Client: The target is a DUF504 domain-containing protein from the TACK group.

Target sequence: MVFTIRNFLNMLKWSKKENPSKYRIIYLSRGAPNDREELTADAITGIYSRGFEYERRGKKVYIPYHRIIKIENIETGEIVYKSVKHLGKY

Starting nanobody, numbered sequentially: QVQLQESGGGLVQAGGSLRLSCAASGTTDSIFAMGWYRQAPGKERELVAGINIGGDPEYADSVKSRFTISRDNAKNTVYLQMNSLKPEDTAVYYCAAFALRGGLKSYWGQGTQVTVSS

Consultant: All structures and binding effects here are computed, not measured.

Client: Does L100F with G103A weaken the nanobody's interaction with the target?

Consultant: No, the predicted interaction tightens. In the binder's CDR3, Leu100 rests against target Phe8, Met11 and Glu18. Phe100 keeps those and adds Tyr23 and Val80, so its larger ring probably fills this mostly hydrophobic patch better. Ala103 gives up Gly103's backbone hydrogen bond to target Glu78 and only grazes Ile79 and Val80. Neither substitution can be credited alone, and both carry forward.

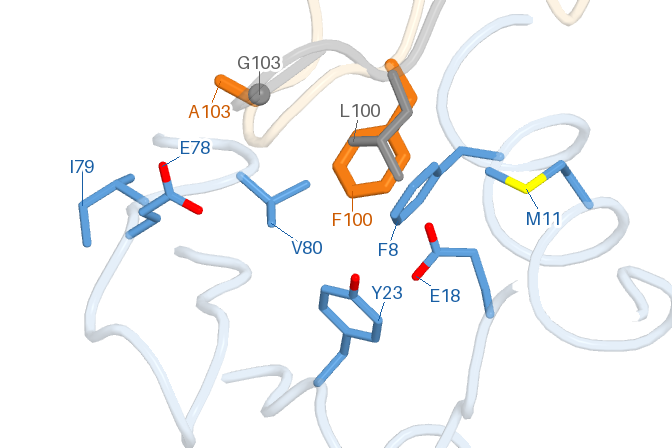
L100F and G103A, with old side chains gray, new ones orange and target residues, including Phe8, Tyr23 and Val80, blue. The close-ups each come from a single predicted structure, whose polar contacts are dashed; the description keeps to bonds found in a majority of the models.

Client: Estimate whether adding A33L and E58D improves, impairs or maintains binding.

Consultant: It likely impairs binding. Leu33 in CDR1 meets target Phe3 and Asn7, as alanine does. Asp58 in CDR2 keeps glutamate's contact with target Phe3 and its salt bridge to Arg6. However, binder Asn52 loses its hydrogen bond to target Asn7, and binder Phe98 loses contact with Phe3. The bulkier leucine may push these partners apart. The best design so far stands.

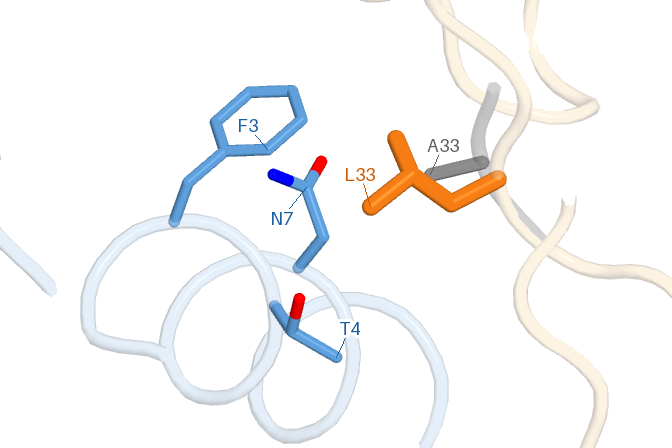
A33L beside target Phe3, Thr4 and Asn7.

Client: True or false: I51G with A103L would boost affinity.

Consultant: False; predicted affinity goes down, so neither is kept. Binder Ile51 in CDR2 only brushes target Phe3, and glycine brushes Phe3 and Asn7. Leu103 stays as marginal to target Ile79 and Val80 as alanine. These contacts don't explain the decline, though glycine might loosen CDR2.

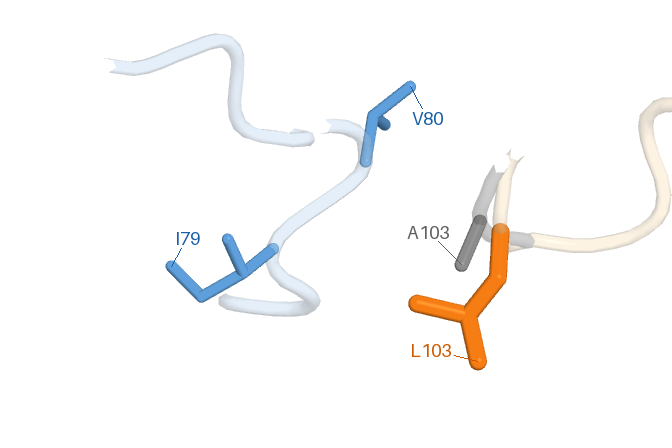
A103L near target Ile79 and Val80.

Client: With A33V and I51W, does the binder become less sticky toward the target?

Consultant: Yes, much less sticky in the prediction. Binder Val33 retains alanine's contacts with target Phe3 and Asn7, while Trp51 has no consistent contact, losing even isoleucine's faint touch on Phe3. That hardly accounts for so large a drop. Either the branched valine or the large tryptophan could be crowding its neighbors.

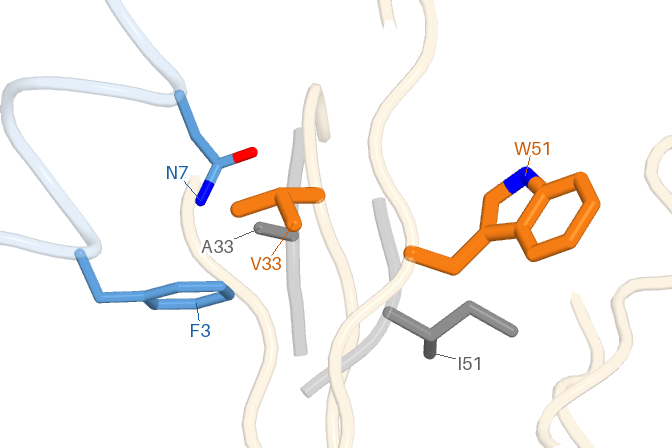
A33V and I51W with target Phe3 and Asn7.

Client: For F100M with L104A, which direction does binding move?

Consultant: Sharply downward, with no reliable binding pose predicted. In the best design so far, CDR3's Leu104 lies against target Phe8, Val80 and Tyr81, and its backbone forms a hydrogen bond with Val80's. Alanine removes most of that side chain, while flexible methionine replaces the flat ring of binder Phe100. Together they probably leave target Phe8 and Val80 poorly covered.

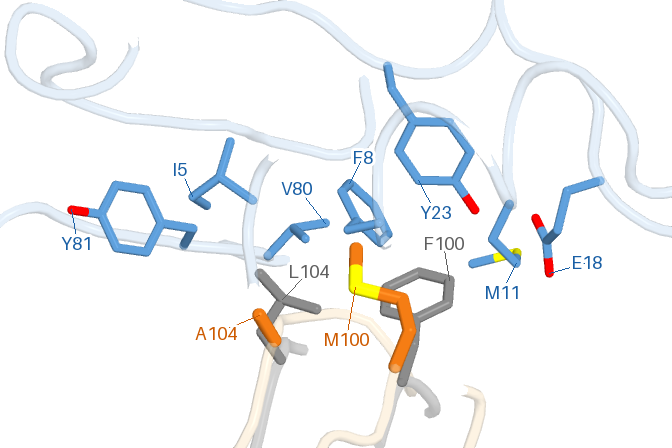
F100M and L104A, overlaid on the earlier design's pose, near target Phe8, Met11 and Val80.

Client: Does A33N with F98Y weaken the interaction?

Consultant: Yes, it is predicted to weaken greatly, and the placement becomes uncertain. Binder Ala33 normally sits against target Phe3 and Asn7, and CDR3's Phe98 against Phe3 and Thr4. Both substitutions bring polar groups toward Phe3's ring. Burying these without hydrogen-bond partners would be costly, though that explanation is an inference.

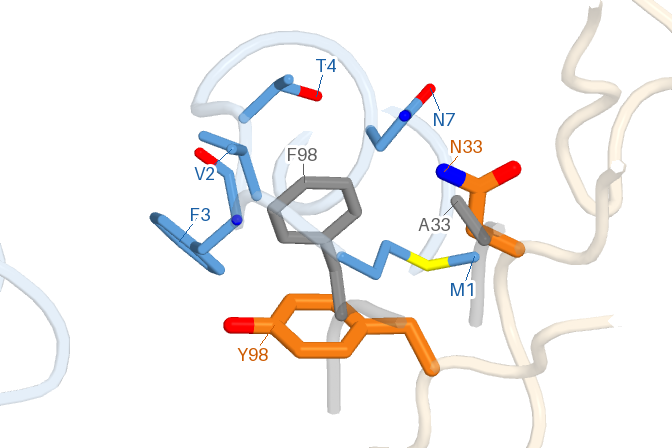
F98Y and A33N around target Phe3, Thr4 and Asn7.

Client: Would you expect E58L with F100H to improve, impair or maintain binding?

Consultant: It likely impairs binding severely, and no dependable pose emerges. Leucine at binder position 58 cannot make glutamate's salt bridge to target Arg6. Histidine keeps a ring at 100, but a smaller, more polar one, which may suit target Phe8, Met11 and Val80 poorly. Either change could be responsible.

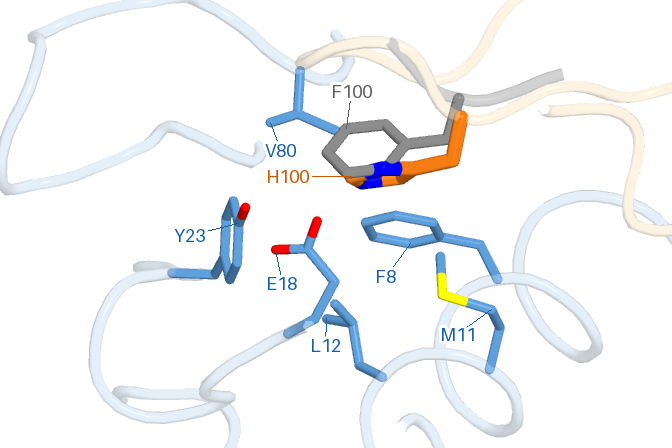
F100H, superimposed on the earlier design's pose, with target Phe8, Met11 and Tyr23.

Client: True or false: F98Y with L104Q would raise affinity.

Consultant: False; predicted affinity falls steeply, and the mutant has no convincing docking position. Tyrosine adds a hydroxyl to the binder ring that meets target Phe3 and Thr4. Glutamine puts an amide where leucine touches target Phe8, Val80 and Tyr81. Both may be too polar for these surfaces, although F98Y again comes with a partner and can't be judged alone.

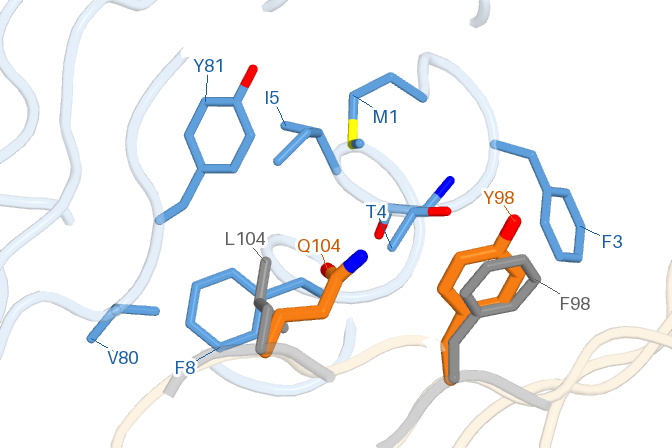
L104Q and F98Y, placed on the earlier design's pose, near target Phe3, Phe8 and Val80.

Client: Does the A103F and L104F mutant become less sticky?

Consultant: Yes, it is modelled as far less sticky, and its pose shifts. Binder residue 103 trades light contact with target Ile79 and Val80 for light contact with Glu78. Phe104 touches target Thr4 and Val80, but loses leucine's contacts with Phe8 and Tyr81 and the backbone hydrogen bond to Val80. Two adjacent rings seem too bulky for this part of CDR3 to stay seated.

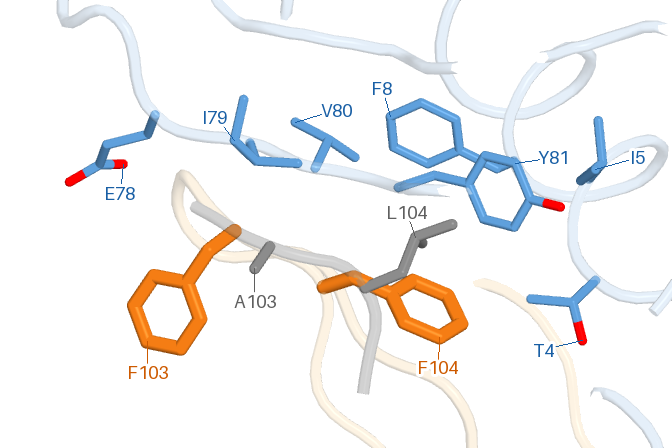
L104F and A103F with target Thr4, Phe8, Glu78 and Val80.

Client: For F100Q with G102Y, indicate the direction of any change in binding.

Consultant: Downward: predicted binding deteriorates badly, leaving no trustworthy pose. Glutamine replaces the binder's ring against target Phe8, Met11 and Tyr23 with a polar side chain. Gly102 in CDR3 only skims target Glu78, Ile79 and Val80, but glycine permits backbone bends that other residues resist, so tyrosine might reshape the loop.

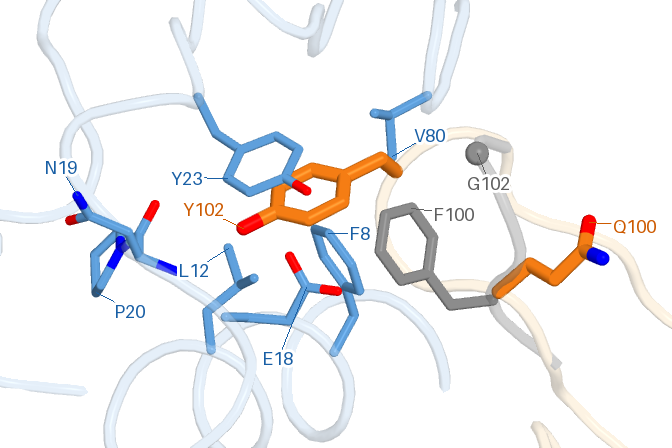
F100Q and G102Y, laid over the earlier design's pose, near target Phe8, Glu18 and Tyr23.

Client: Does F32Y with F100Y weaken the interaction?

Consultant: Yes, drastically in the prediction, which cannot settle on a complex. Binder Phe32 in CDR1 lies against target Asn7, Phe8 and Met11, sharing the last two with binder Phe100. Each substitution adds only a hydroxyl, which suggests that at least one site lacks room or a polar partner for it.

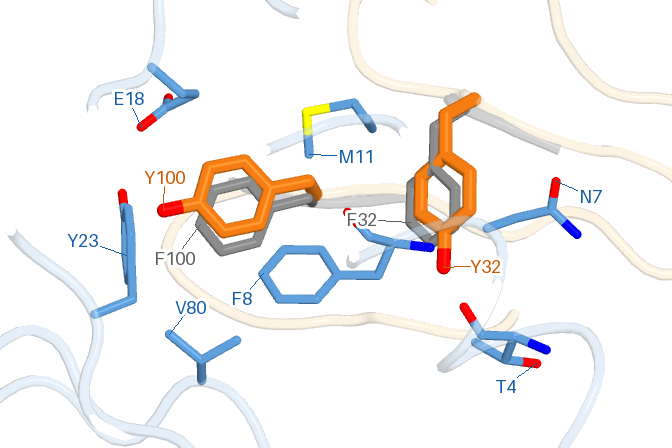
F100Y and F32Y, overlaid on the earlier design's pose, around target Asn7, Phe8 and Met11.

Client: Estimate the effect of E58D with F100L on binding.

Consultant: Likely a major impairment, with no credible pose. Aspartate shortens the binder's acidic side chain, but it still reaches target Arg6 in the earlier A33L mutant. Leucine restores the starting residue at 100, which lacks phenylalanine's contacts with target Tyr23 and Val80. I suspect the lost ring, although the starting design docks with leucine there, so the surrounding residues probably matter too.

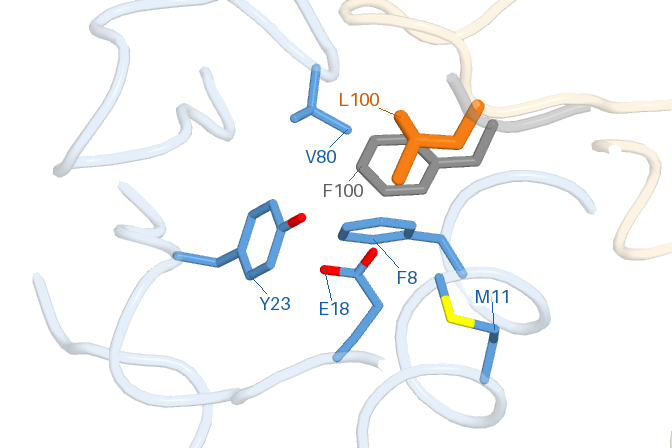
F100L beside target Phe8, Met11, Tyr23 and Val80.

Client: True or false: E58F with L104G would boost affinity.

Consultant: False; computed affinity drops heavily, and the binder's position is unresolved. Phenylalanine at 58 removes the charge that pairs with target Arg6. Glycine at 104 removes the side chain touching target Phe8, Val80 and Tyr81, and may loosen the backbone that bonds to Val80. The two effects can't be separated.

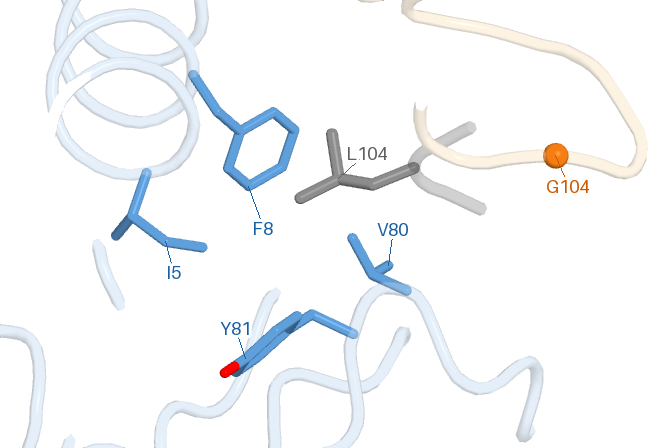
L104G, superimposed on the earlier design's pose, with target Phe8, Val80 and Tyr81.

Client: With E58D and L104I, does the binder become less sticky?

Consultant: No, it is predicted to become stickier. Binder Asp58 preserves the contact with target Phe3 and the salt bridge to Arg6. Ile104 drops leucine's contact with target Tyr81 but keeps Phe8, Val80 and the backbone hydrogen bond. Binder Phe32 also gains contact with target Thr4. Isoleucine favors extended backbones, which may suit pairing with the target strand at Val80, though either substitution could supply the gain.

Both carry forward into the best design so far. This also suggests that A33L and F100L are the greater liabilities in the earlier Asp58 mutants.

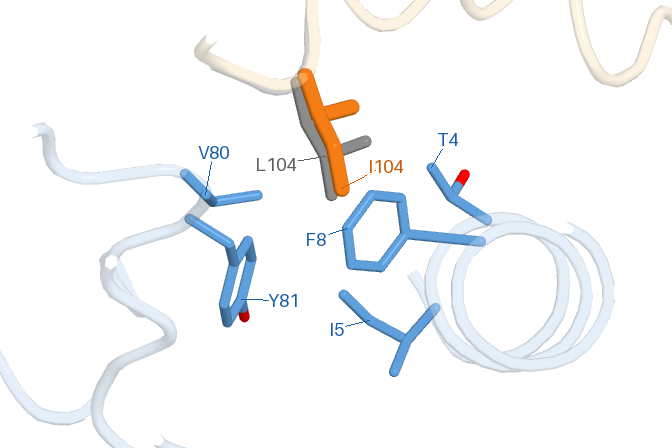
L104I among target Thr4, Phe8, Val80 and Tyr81.

Client: On that design, which way does binding move with I51L and F100Y?

Consultant: Far downward in the prediction, with no reliable pose. Binder Ile51 has only slight contact with target Phe3, so leucine might act through the nanobody's own packing. Tyrosine again adds a hydroxyl to the ring facing target Phe8, Met11 and Tyr23. Both Tyr100 mutants fare badly, which casts suspicion on that hydroxyl without isolating it.

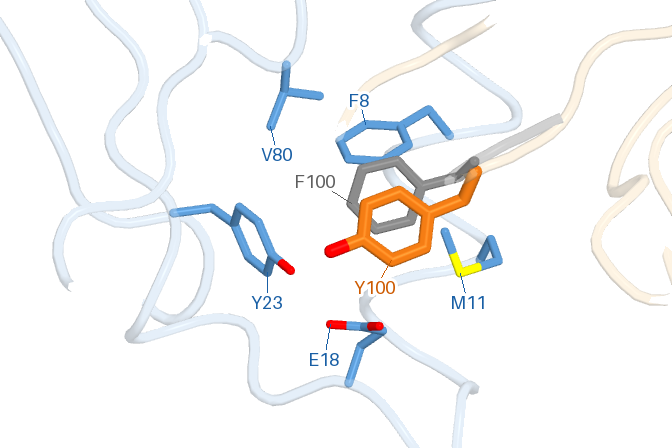
F100Y, placed on the earlier design's pose, beside target Phe8, Glu18 and Tyr23.

Client: Does F100V with G102L weaken the interaction?

Consultant: Yes, a large weakening is predicted, and the docking is uncertain. Valine is hydrophobic but probably too short to span target Phe8, Met11, Glu18, Tyr23 and Val80 as binder Phe100 does. Leucine at 102 adds bulk where glycine only skirts the target, and could constrain CDR3.

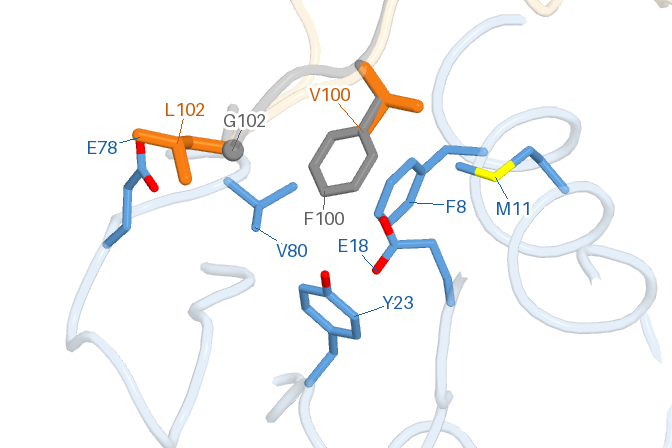
F100V and G102L, laid over the earlier design's pose, near target Phe8, Tyr23 and Glu78.

Client: Estimate whether G102K with I104F improves, impairs or maintains binding.

Consultant: It likely impairs binding greatly, and no dependable complex emerges. Lysine at binder position 102 could in principle pair with nearby target Glu78, but it sacrifices glycine's flexibility. Phenylalanine replaces the isoleucine fitted against target Phe8 and Val80. As with the other Phe104 mutant, the ring may be too large, though neither tests it alone.

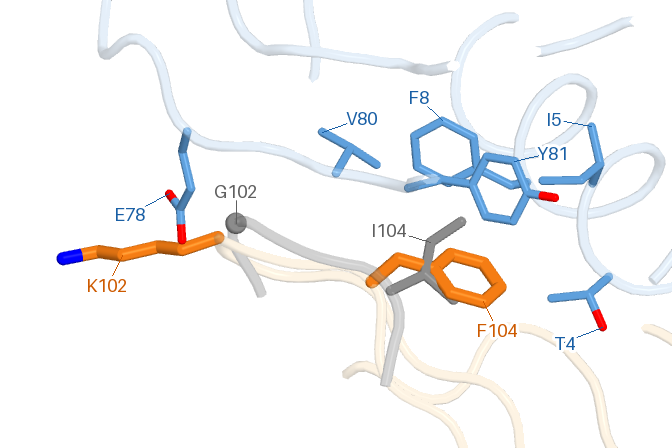
I104F and G102K, overlaid on the earlier design's pose, near target Phe8, Glu78 and Val80.

Client: Which design is best overall?

Consultant: The one carrying E58D, L100F, G103A and L104I. It is predicted to bind far better than the starting nanobody, with a confidently modelled interface.

Its sequence is: QVQLQESGGGLVQAGGSLRLSCAASGTTDSIFAMGWYRQAPGKERELVAGINIGGDPDYADSVKSRFTISRDNAKNTVYLQMNSLKPEDTAVYYCAAFAFRGAIKSYWGQGTQVTVSS

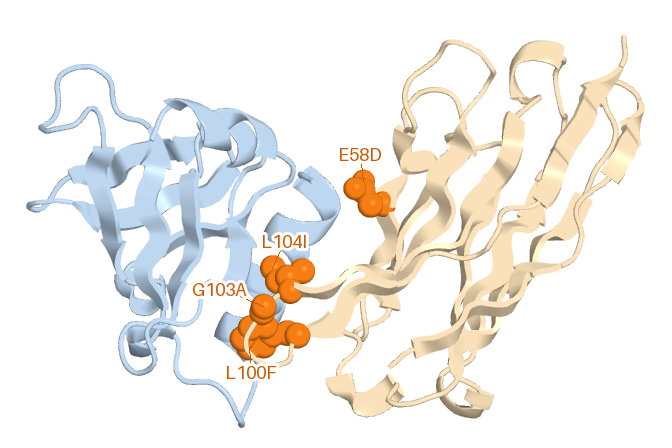
The whole final complex, with the target pale blue, the binder pale orange and side chains that differ from the start as orange spheres.

Client: What does this target want from a binder?

Consultant: The predictions favor hydrophobic side chains closely fitted to its helix and neighboring strands. Binder Phe32 and Phe100 cover target Phe8 and Met11, with Phe100 extending to Glu18, Tyr23 and Val80. Position 104 favors a medium aliphatic residue, isoleucine or leucine, that touches Phe8 and Val80 while its backbone bonds to Val80. Target Phe3 is surrounded by the binder's small Ala33, framework Leu47 and aromatic Phe98.

Two polar contacts complete the interface: binder Asn52 forms a hydrogen bond with target Asn7, and an acidic residue at 58, aspartate in the best design, pairs with target Arg6.

The predictions disfavor mutants that replace Phe100, add hydroxyls to the interface rings, remove the charge at 58, enlarge Ala33 or Ala103, or make 104 tiny, polar or aromatic. They also favor retaining Ile51 and Gly102 despite their marginal contacts. Because every substitution comes paired with another, these preferences for single positions remain inferences.